Designing an antibody Fv against a FeoA-like domain

The target is a ferrous iron transporter FeoA-like domain-containing protein: MKTLGDVAVGDSSVIVKLHGTGALRRHLMDMGLIKGTAFKVVKVAPLGDPVQITVRGYELSIRKEEAAIVEVE

The starting antibody Fv is: VH: QVQLVESGGGSVQPGRSLRLSCEASGFTFSGYAMHWVRQPPGKGLEWVSSIWVAFGRTAYADSVKGRFTISRDNARNSLYLQMNSLRLEDTAFYYCAKDSRPGSASDFDFDYWGQGTLVTVSS VL: QSVLTQPPSASGTPGQRVTISCSGSSSNIGDGFVYWYQQLPGTAPKLLIYRNNKRPSGVPDRFSGSRSGTSASLAISGLRSEDEADYYCAAEQDDSPWTLVFGTGTKVTVL

Folding the sequences together gives this model.
């Protein structure tokens, strides 16, 4: 399974599925990270956390544990 | 150096209005959710309202819904709280706070706070 | 409006471990993230713990958070005089959109 955390800086992808449950999943949905959403990885901090992405013109900061449950194309 | 400076506090009678401001510096203001938290003198903390980056999304504590409005002006690096129909129970120090990470919706991670502005509602 | 229940006070001597409980419900601690804030006398609060058990940069590892069921706990190991402060838990409250509720606060005294 390819996750958001596997996408290289400068690359774009599309969300296929959110995994997981509970607060973590709900926070991702509230950020607009749902099936079909396109994004671009702008920056990754040391240790892979956080990952900065853009989505529909917005900058989002994605924690490593969040990125791990976001399946991408 | 993140700084948040609240202003606009003061003494008013019940039923009147007051507008609080929070001037932000040291970070890209437009990228972060911002929050208001209050503390009656000698008492505990109470979350009041939050404003997120996108979608016009806001949230309010039940105690202030319909009376308070949170807003922001990204060009001025300013956060506002319009407080209408003020009540004795609204007497408190009002803090603005920055969320810890950029995004259109985020956790309630208040990593930097202002020093507060006092609102006193009394007859 | 919901509020999380904390003991009003806790105490210890330098070097000891102090724990602070935070009781909530299935609609807040049981469902959302928990946070802890330190408030030194006369100052604004400072974030100690976010997402149940994570520390921001600059917060020493002697502060730790945990969550079990509908309760949360903050532990302060190696207690120091500078830890004398008020401590507040907070939890996300299930609503649309999510809201936040604070605990009643605990005054920690270093003896």
């Amino acid at each position: 399974m390819k996750t958001l955390g596997d996408v290289a800086v400068g690359d774009s992808s599309v969300i296929v599925k959110l995994h997981g449950t509970g607060a973590l999943r709900r926070h991702l949905m509230d950020m607009g990270l749902i099936k079909g959403t396109a994004f671009k990885v702008v920056k990754v901090a040391p240790l892979g956390d956080p990952v900065q992405i853009t989505v529909r013109g917005y900058e989002l900061s994605i924690r490593k544990e969040e990125a791990a449950i976001v399946e991408v194309e | 150096q993140v700084q948040l400076v609240e202003s606009g506090g003061g003494s008013v009678q019940p039923g009147r209005s007051l507008r609080l401001s929070c001037e932000a510096s040291g970070f890209t203001f437009s990228g972060y959710a911002m929050h208001w938290v209050r503390q009656p003198p000698g008492k505990g903390l109470e979350w009041v309202s939050s404003i997120w980056v996108a979608f016009g999304r806001t949230a309010y504590a039940d105690s202030v819904k319909g009376r308070f409005t949170i807003s922001r002006d990204n060009a001025r690096n300013s956060l506002y709280l319009q407080m209408n129909s003020l009540r004795l129970e609204d007497t408190a120090f009002y803090y603005c706070a920055k969320d810890s990470r950029p995004g259109s919706a985020s956790d309630f991670d208040f990593d930097y706070w202002g020093q507060g502005t006092l609102v006193t509602v009394s007859s | 409006q919901s509020v999380l229940t904390q003991p009003p006070s806790a105490s210890g001597t330098p070097g000891q471990r102090v724990t602070i409980s935070c009781s909530g419900s299935s609609s807040n601690i049981g469902d959302g993230f928990v946070y802890w804030y330190q408030q030194l006398p006369g100052t604004a609060p400072k974030l100690l713990i976010y997402r149940n058990n994570k520390r921001p940069s600059g917060v020493p590892d002697r502060f730790s958070g945990s969550r079990s069921g509908t309760s949360a706990s903050l532990a302060i190991s190696g207690l120091r005089s500078e830890d004398e402060a008020d401590y507040y838990c907070a939890a996300e409250q299930d609503d649309s959109p999510w809201t936040l509720v604070f605990g009643t606060g605990t005054k920690v005294t270093v003896l």

The site spans a helix running through Ala23, His27 and Met31, strand residues Asp49, Pro50, Gln52 and Tyr58 to Ser61, and a charged stretch from Arg63 to Glu66. Antibody residues are marked HC (heavy chain) or LC (light chain) and numbered sequentially along each chain; unmarked residues belong to the target. All structures and binding changes are computed, not measured, and reflect how a structure prediction model rates each interface. Each mutant is made from, and compared with, the current lead, initially the starting design.

1. HC Ala54Asp + HC Asp107Pro + LC Phe33Ile scores far below the starting design. Originally, HC Asp107 hydrogen-bonds to His27, LC Phe33 lies against Ala23, Leu24 and His27, and HC Ala54 has no stable contact. The mutant cannot be placed reliably, but losing both a carboxylate and an aromatic ring could loosen the hold on the helix.

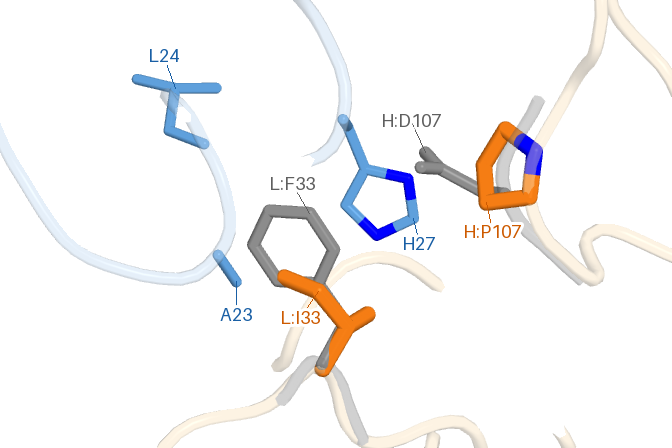
LC Phe33Ile and HC Asp107Pro overlaid on the lead's pose, with old side chains gray, new ones orange, and target Ala23, Leu24 and His27 blue. Only one of the repeated predictions is pictured each time, with dashes for its possible hydrogen bonds; some don't hold up in repeat predictions, and the text doesn't count them.

2. HC Pro102Ala + HC Ser104Lys is predicted to impair binding severely. HC Pro102 rests on Ser61 and shares a backbone hydrogen bond with it, whereas HC Ser104 has no steady partner. The new pose is uncertain; proline's rigidity may be what holds the loop against the strand.

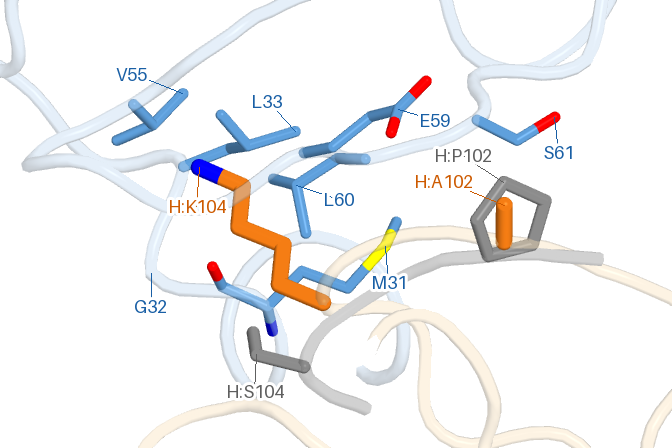
HC Pro102Ala and HC Ser104Lys overlaid on the lead's pose near Met31, Glu59, Leu60 and Ser61.

3. LC Asp31Ala + LC Gly32Ser scores far below the current lead. Both original residues only graze Ala23, with LC Asp31 also brushing Arg26. Such slight contacts do not explain the result, and the mutant gives no dependable pose.

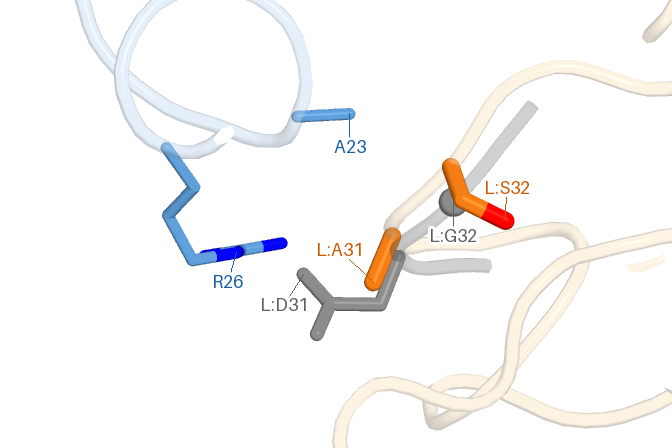
LC Asp31Ala and LC Gly32Ser overlaid on the lead's pose beside Ala23 and Arg26.

4. With HC Gly103Ala + LC Phe33Tyr, predicted binding falls sharply. One replacement adds a methyl where the backbone bonds to that of Glu59; the other adds a hydroxyl to the ring beside nonpolar Ala23 and Leu24. Without a trustworthy pose, neither can be singled out.

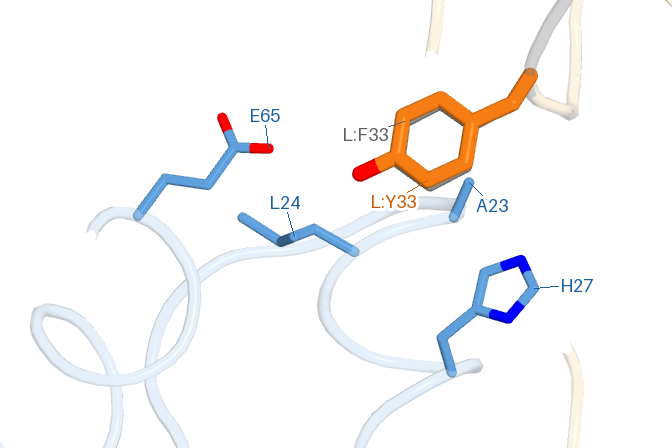
LC Phe33Tyr overlaid on the lead's pose among Ala23, Leu24, His27 and Glu65.

5. HC Val53Phe + HC Asp107Ser + LC Trp98Arg scores far below the current lead. HC Val53 has no regular contact, but HC Asp107 bonds to His27 and LC Trp98 leans on Arg26. The new contacts are uncertain, though an arginine facing Arg26 could be repelled.

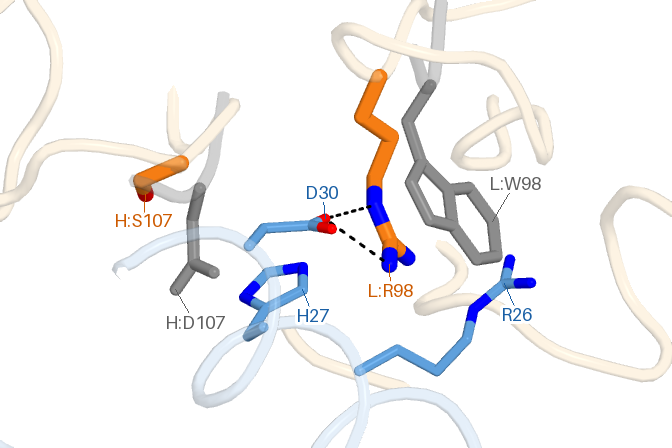
LC Trp98Arg and HC Asp107Ser with Arg26, His27 and Asp30.

6. HC Arg101Gln + HC Gly103Tyr + LC Arg51Glu is predicted to impair binding greatly. In the lead, HC Arg101 forms a salt bridge with Glu66, and LC Arg51 with Glu65 and Glu66, although both lie near the like-charged Arg63. No reliable pose emerges. Putting glutamate beside the acidic pair may be costly, but that cannot be separated from the other replacements.

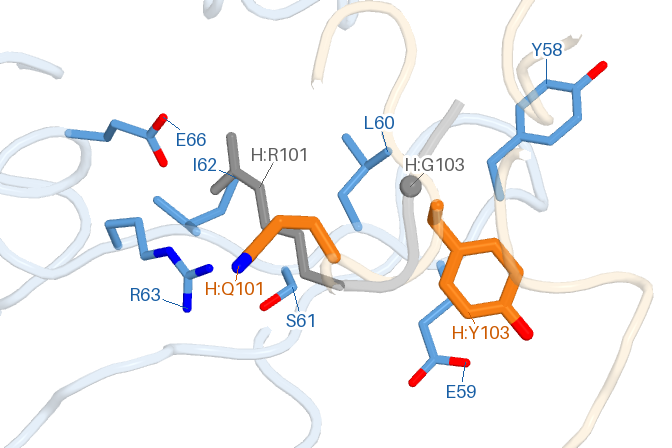
HC Arg101Gln and HC Gly103Tyr overlaid on the lead's pose along Tyr58 to Arg63 and Glu66.

7. HC Ser104Val + LC Arg51Ser scores far below the current lead. Serine cannot reproduce the salt bridges of LC Arg51, while valine adds a branched side chain at a loop position with no steady contact. The mutant's placement is unresolved, and either change could be responsible.

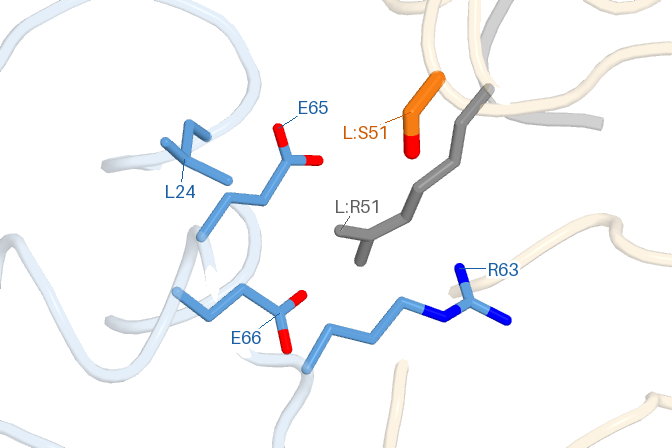
LC Arg51Ser with Leu24, Arg63, Glu65 and Glu66.

8. For HC Asp99Glu + LC Glu92Leu + LC Gln93Asp, the prediction is much weaker binding. Of the original three, only LC Glu92 steadily contacts the target, through a hydrogen bond to His27. Leucine's side chain cannot make that bond, a plausible cause, though there is no credible pose to confirm it.

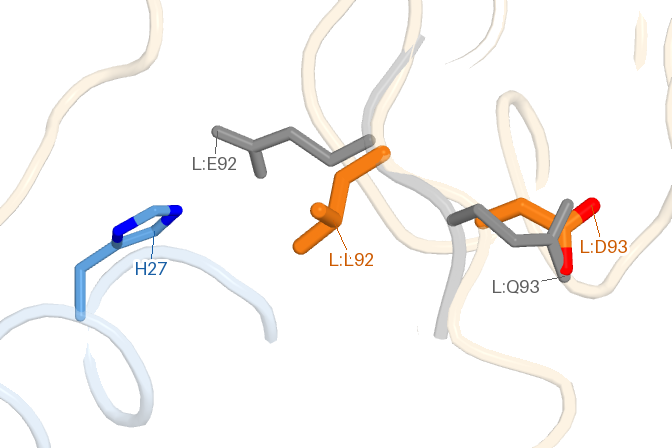
LC Glu92Leu and LC Gln93Asp overlaid on the lead's pose near His27.

9. HC Ala105Asp + HC Ser106Tyr scores far below the current lead. HC Ala105 fits against Asp30 and Met31, and HC Ser106 just reaches His27. The mutant has no well-defined pose; repulsion from Asp30 and crowding by tyrosine are both possible.

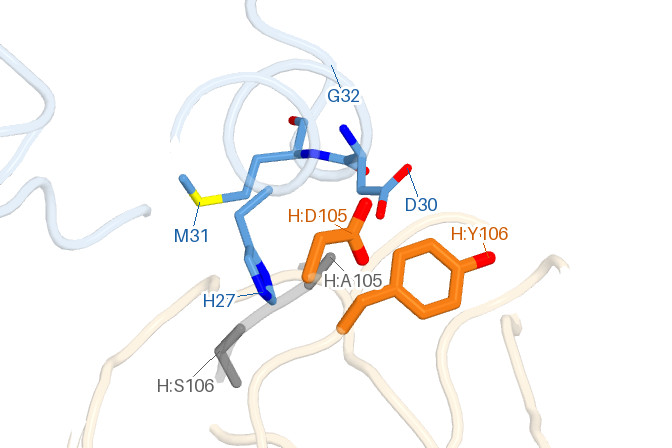
HC Ala105Asp and HC Ser106Tyr overlaid on the lead's pose beside His27, Asp30 and Met31.

10. HC Arg57Ala + HC Gly103Gln brings a large drop in predicted binding. Alanine gives up the hydrogen bond from HC Arg57 to the Asp30 backbone, and glutamine adds a flexible polar chain where the loop meets Glu59. The pose is too uncertain to apportion the loss.

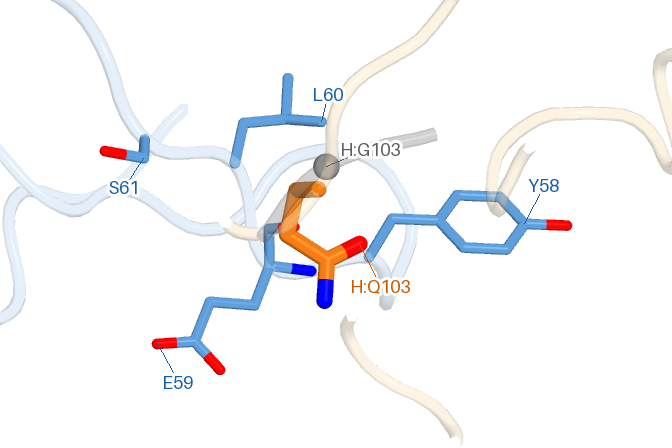
HC Gly103Gln overlaid on the lead's pose beside Tyr58 to Ser61.

11. HC Arg101Tyr + HC Gly103Phe + LC Trp98Tyr scores above the current lead and takes its place. HC Tyr101 gives up the Glu66 salt bridge but removes a positive charge near Arg63. It lies against Asp49, Pro50 and Ser61 to Arg63, hydrogen-bonding to Asp49 and the Ile62 and Arg63 backbones. HC Phe103 covers Glu59 and Leu60 and takes over the backbone pairing with Ser61 from HC Pro102. LC Tyr98 packs against Asp30 instead of Arg26, and HC Asp107 gains a salt bridge to Arg63. Aromatic packing along the strand probably helps, although no replacement is tested alone.

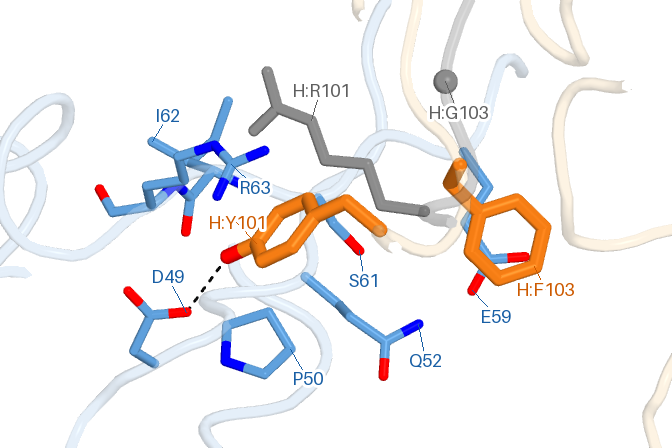
HC Arg101Tyr and HC Gly103Phe with Asp49, Pro50, Glu59, Ser61 and Arg63.

12. HC Tyr101Met + HC Ser106Thr + HC Asp107Arg is predicted to impair binding severely. Methionine still touches Pro50, Ser61 and Arg63 but lacks tyrosine's hydrogen bonds. Threonine keeps the bond to His27 and loses one to Asp30. HC Arg107 pairs with Glu66 at the expense of the links to His27 and Arg63, suggesting that the new salt bridge is a poor substitute for this polar network.

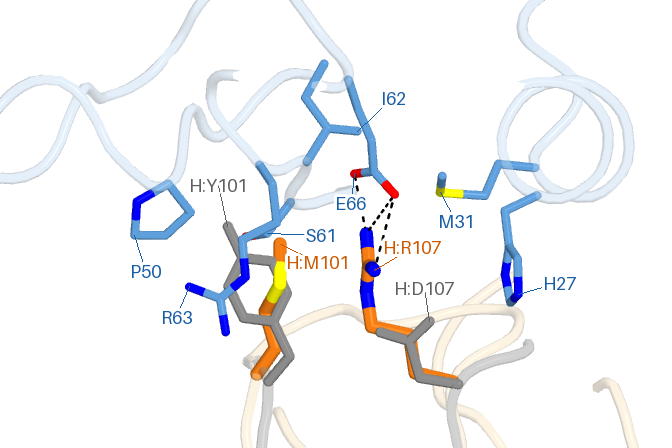
HC Tyr101Met and HC Asp107Arg with His27, Pro50, Ser61, Arg63 and Glu66.

13. HC Asp99Asn + LC Arg51Thr is predicted to improve binding, and both replacements are kept. HC residue 99 has no steady contact before or after. LC Thr51 still rests on Arg63 but gives up the bond to His27 and the bridges to Glu65 and Glu66. Elsewhere, LC Asp31 gains contacts with Gly22 and Ala23, while HC Arg57 and HC Tyr101 lose hydrogen bonds. Relief of repulsion from Arg63 may contribute, yet serine also removes that charge in mutant 7, so threonine's extra methyl or the accompanying replacements presumably matter.

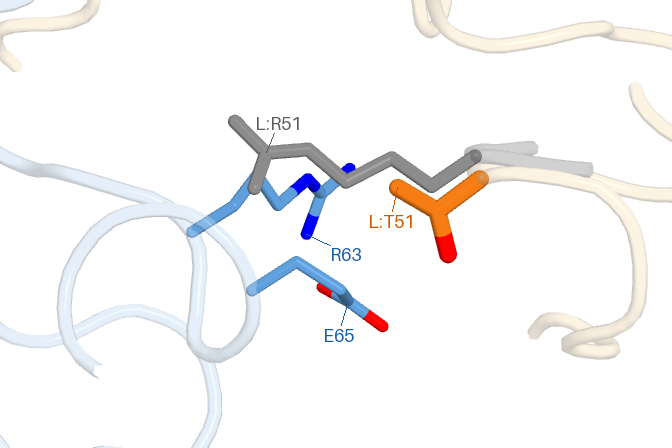
LC Arg51Thr beside Arg63 and Glu65, with the previous binder overlaid on the new pose.

14. HC Ala54Pro + LC Asp94Ser scores above the current lead and is carried forward. Where alanine only brushes Leu60, proline sits against Tyr58. LC Ser94 gives up a salt bridge and scarcely reaches Arg26. Proline rings pack well on aromatic faces, which may outweigh the lost charge pair.

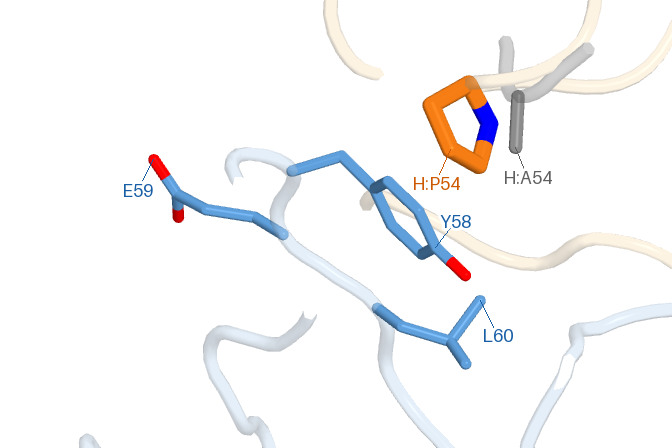
HC Ala54Pro with Tyr58, Glu59 and Leu60.

15. HC Pro54Ala + HC Phe103Gly + HC Ala105Gly scores far below the current lead. The replacements trim side chains that cover, respectively, Tyr58, the patch of Gln52, Glu59 and Leu60, and Met31. No convincing pose remains, consistent with this packing being important as a whole.

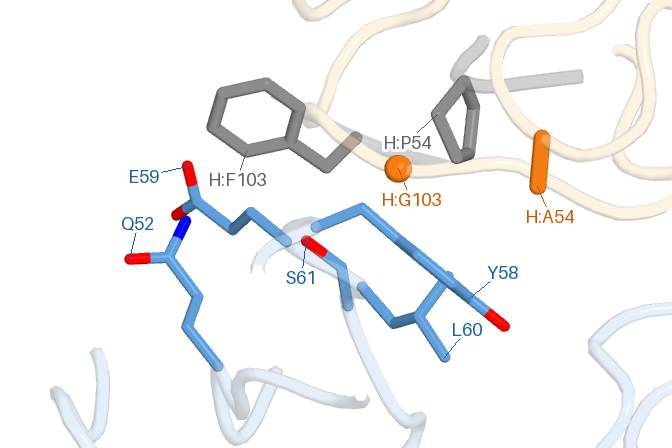
HC Phe103Gly and HC Pro54Ala with Gln52 and Tyr58 to Ser61.

16. HC Tyr101Trp + LC Tyr50Arg is predicted to impair binding, so the current lead stands. Tryptophan keeps Pro50, reaches Lys43 and Ala45 and hydrogen-bonds to Ser61, but leaves Arg63. At framework position LC 50, arginine gains a salt bridge to Asp49 but sets a positive charge near Arg63, where tyrosine had packed. LC Thr51 also loses touch with Arg63, so poorer enclosure of that residue is a likely cost.

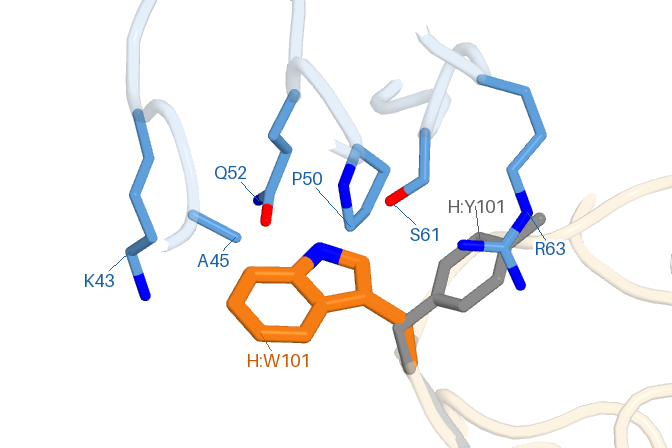
HC Tyr101Trp with Lys43, Ala45, Pro50, Ser61 and Arg63.

The best design is mutant 14, which scores far above the start and has a confidently modelled interface. It carries HC Ala54Pro + HC Asp99Asn + HC Arg101Tyr + HC Gly103Phe + LC Arg51Thr + LC Asp94Ser + LC Trp98Tyr.

Its sequence is: VH: QVQLVESGGGSVQPGRSLRLSCEASGFTFSGYAMHWVRQPPGKGLEWVSSIWVPFGRTAYADSVKGRFTISRDNARNSLYLQMNSLRLEDTAFYYCAKNSYPFSASDFDFDYWGQGTLVTVSS VL: QSVLTQPPSASGTPGQRVTISCSGSSSNIGDGFVYWYQQLPGTAPKLLIYTNNKRPSGVPDRFSGSRSGTSASLAISGLRSEDEADYYCAAEQSDSPYTLVFGTGTKVTVL

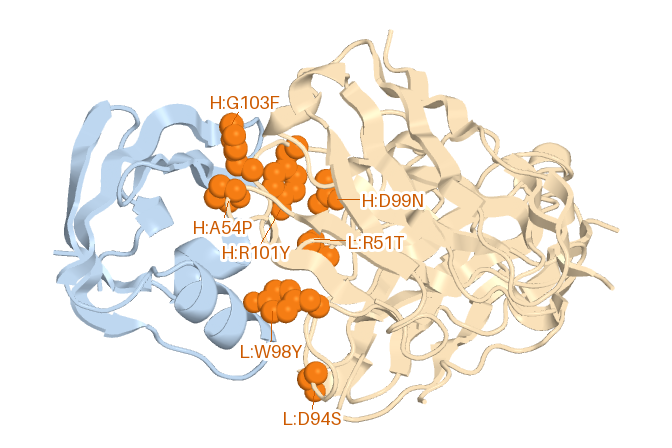
The final complex, with the target pale blue, the binder pale orange and side chains that differ from the start as orange spheres.

Along the target's strands, the predictions favor rings: HC Tyr101 over Pro50, Ser61 and Arg63, HC Phe103 over Gln52, Glu59 and Leu60, and HC Pro54 and HC Phe55 against Tyr58, with the backbones of HC Pro102 and HC Phe103 bonding to Ser61. Around Arg63 they favor acidic partners, HC Asp107 and HC Asp109, and neutral packing from LC Tyr50 and LC Thr51. At the helix they favor small HC Ala105 against Met31, LC Phe33 against Leu24, and hydrogen bonds from HC Ser106 and LC Glu92 to His27 and from LC Tyr98 to Asp30.

Because every mutant combines replacements, the cautions are inferences. The predictions disfavor adding positive charge near Arg63 or Arg26, placing acids against Asp30 or the Glu65 and Glu66 pair, swapping His27's polar partners for nonpolar ones, and stripping the side chains that cover the strands.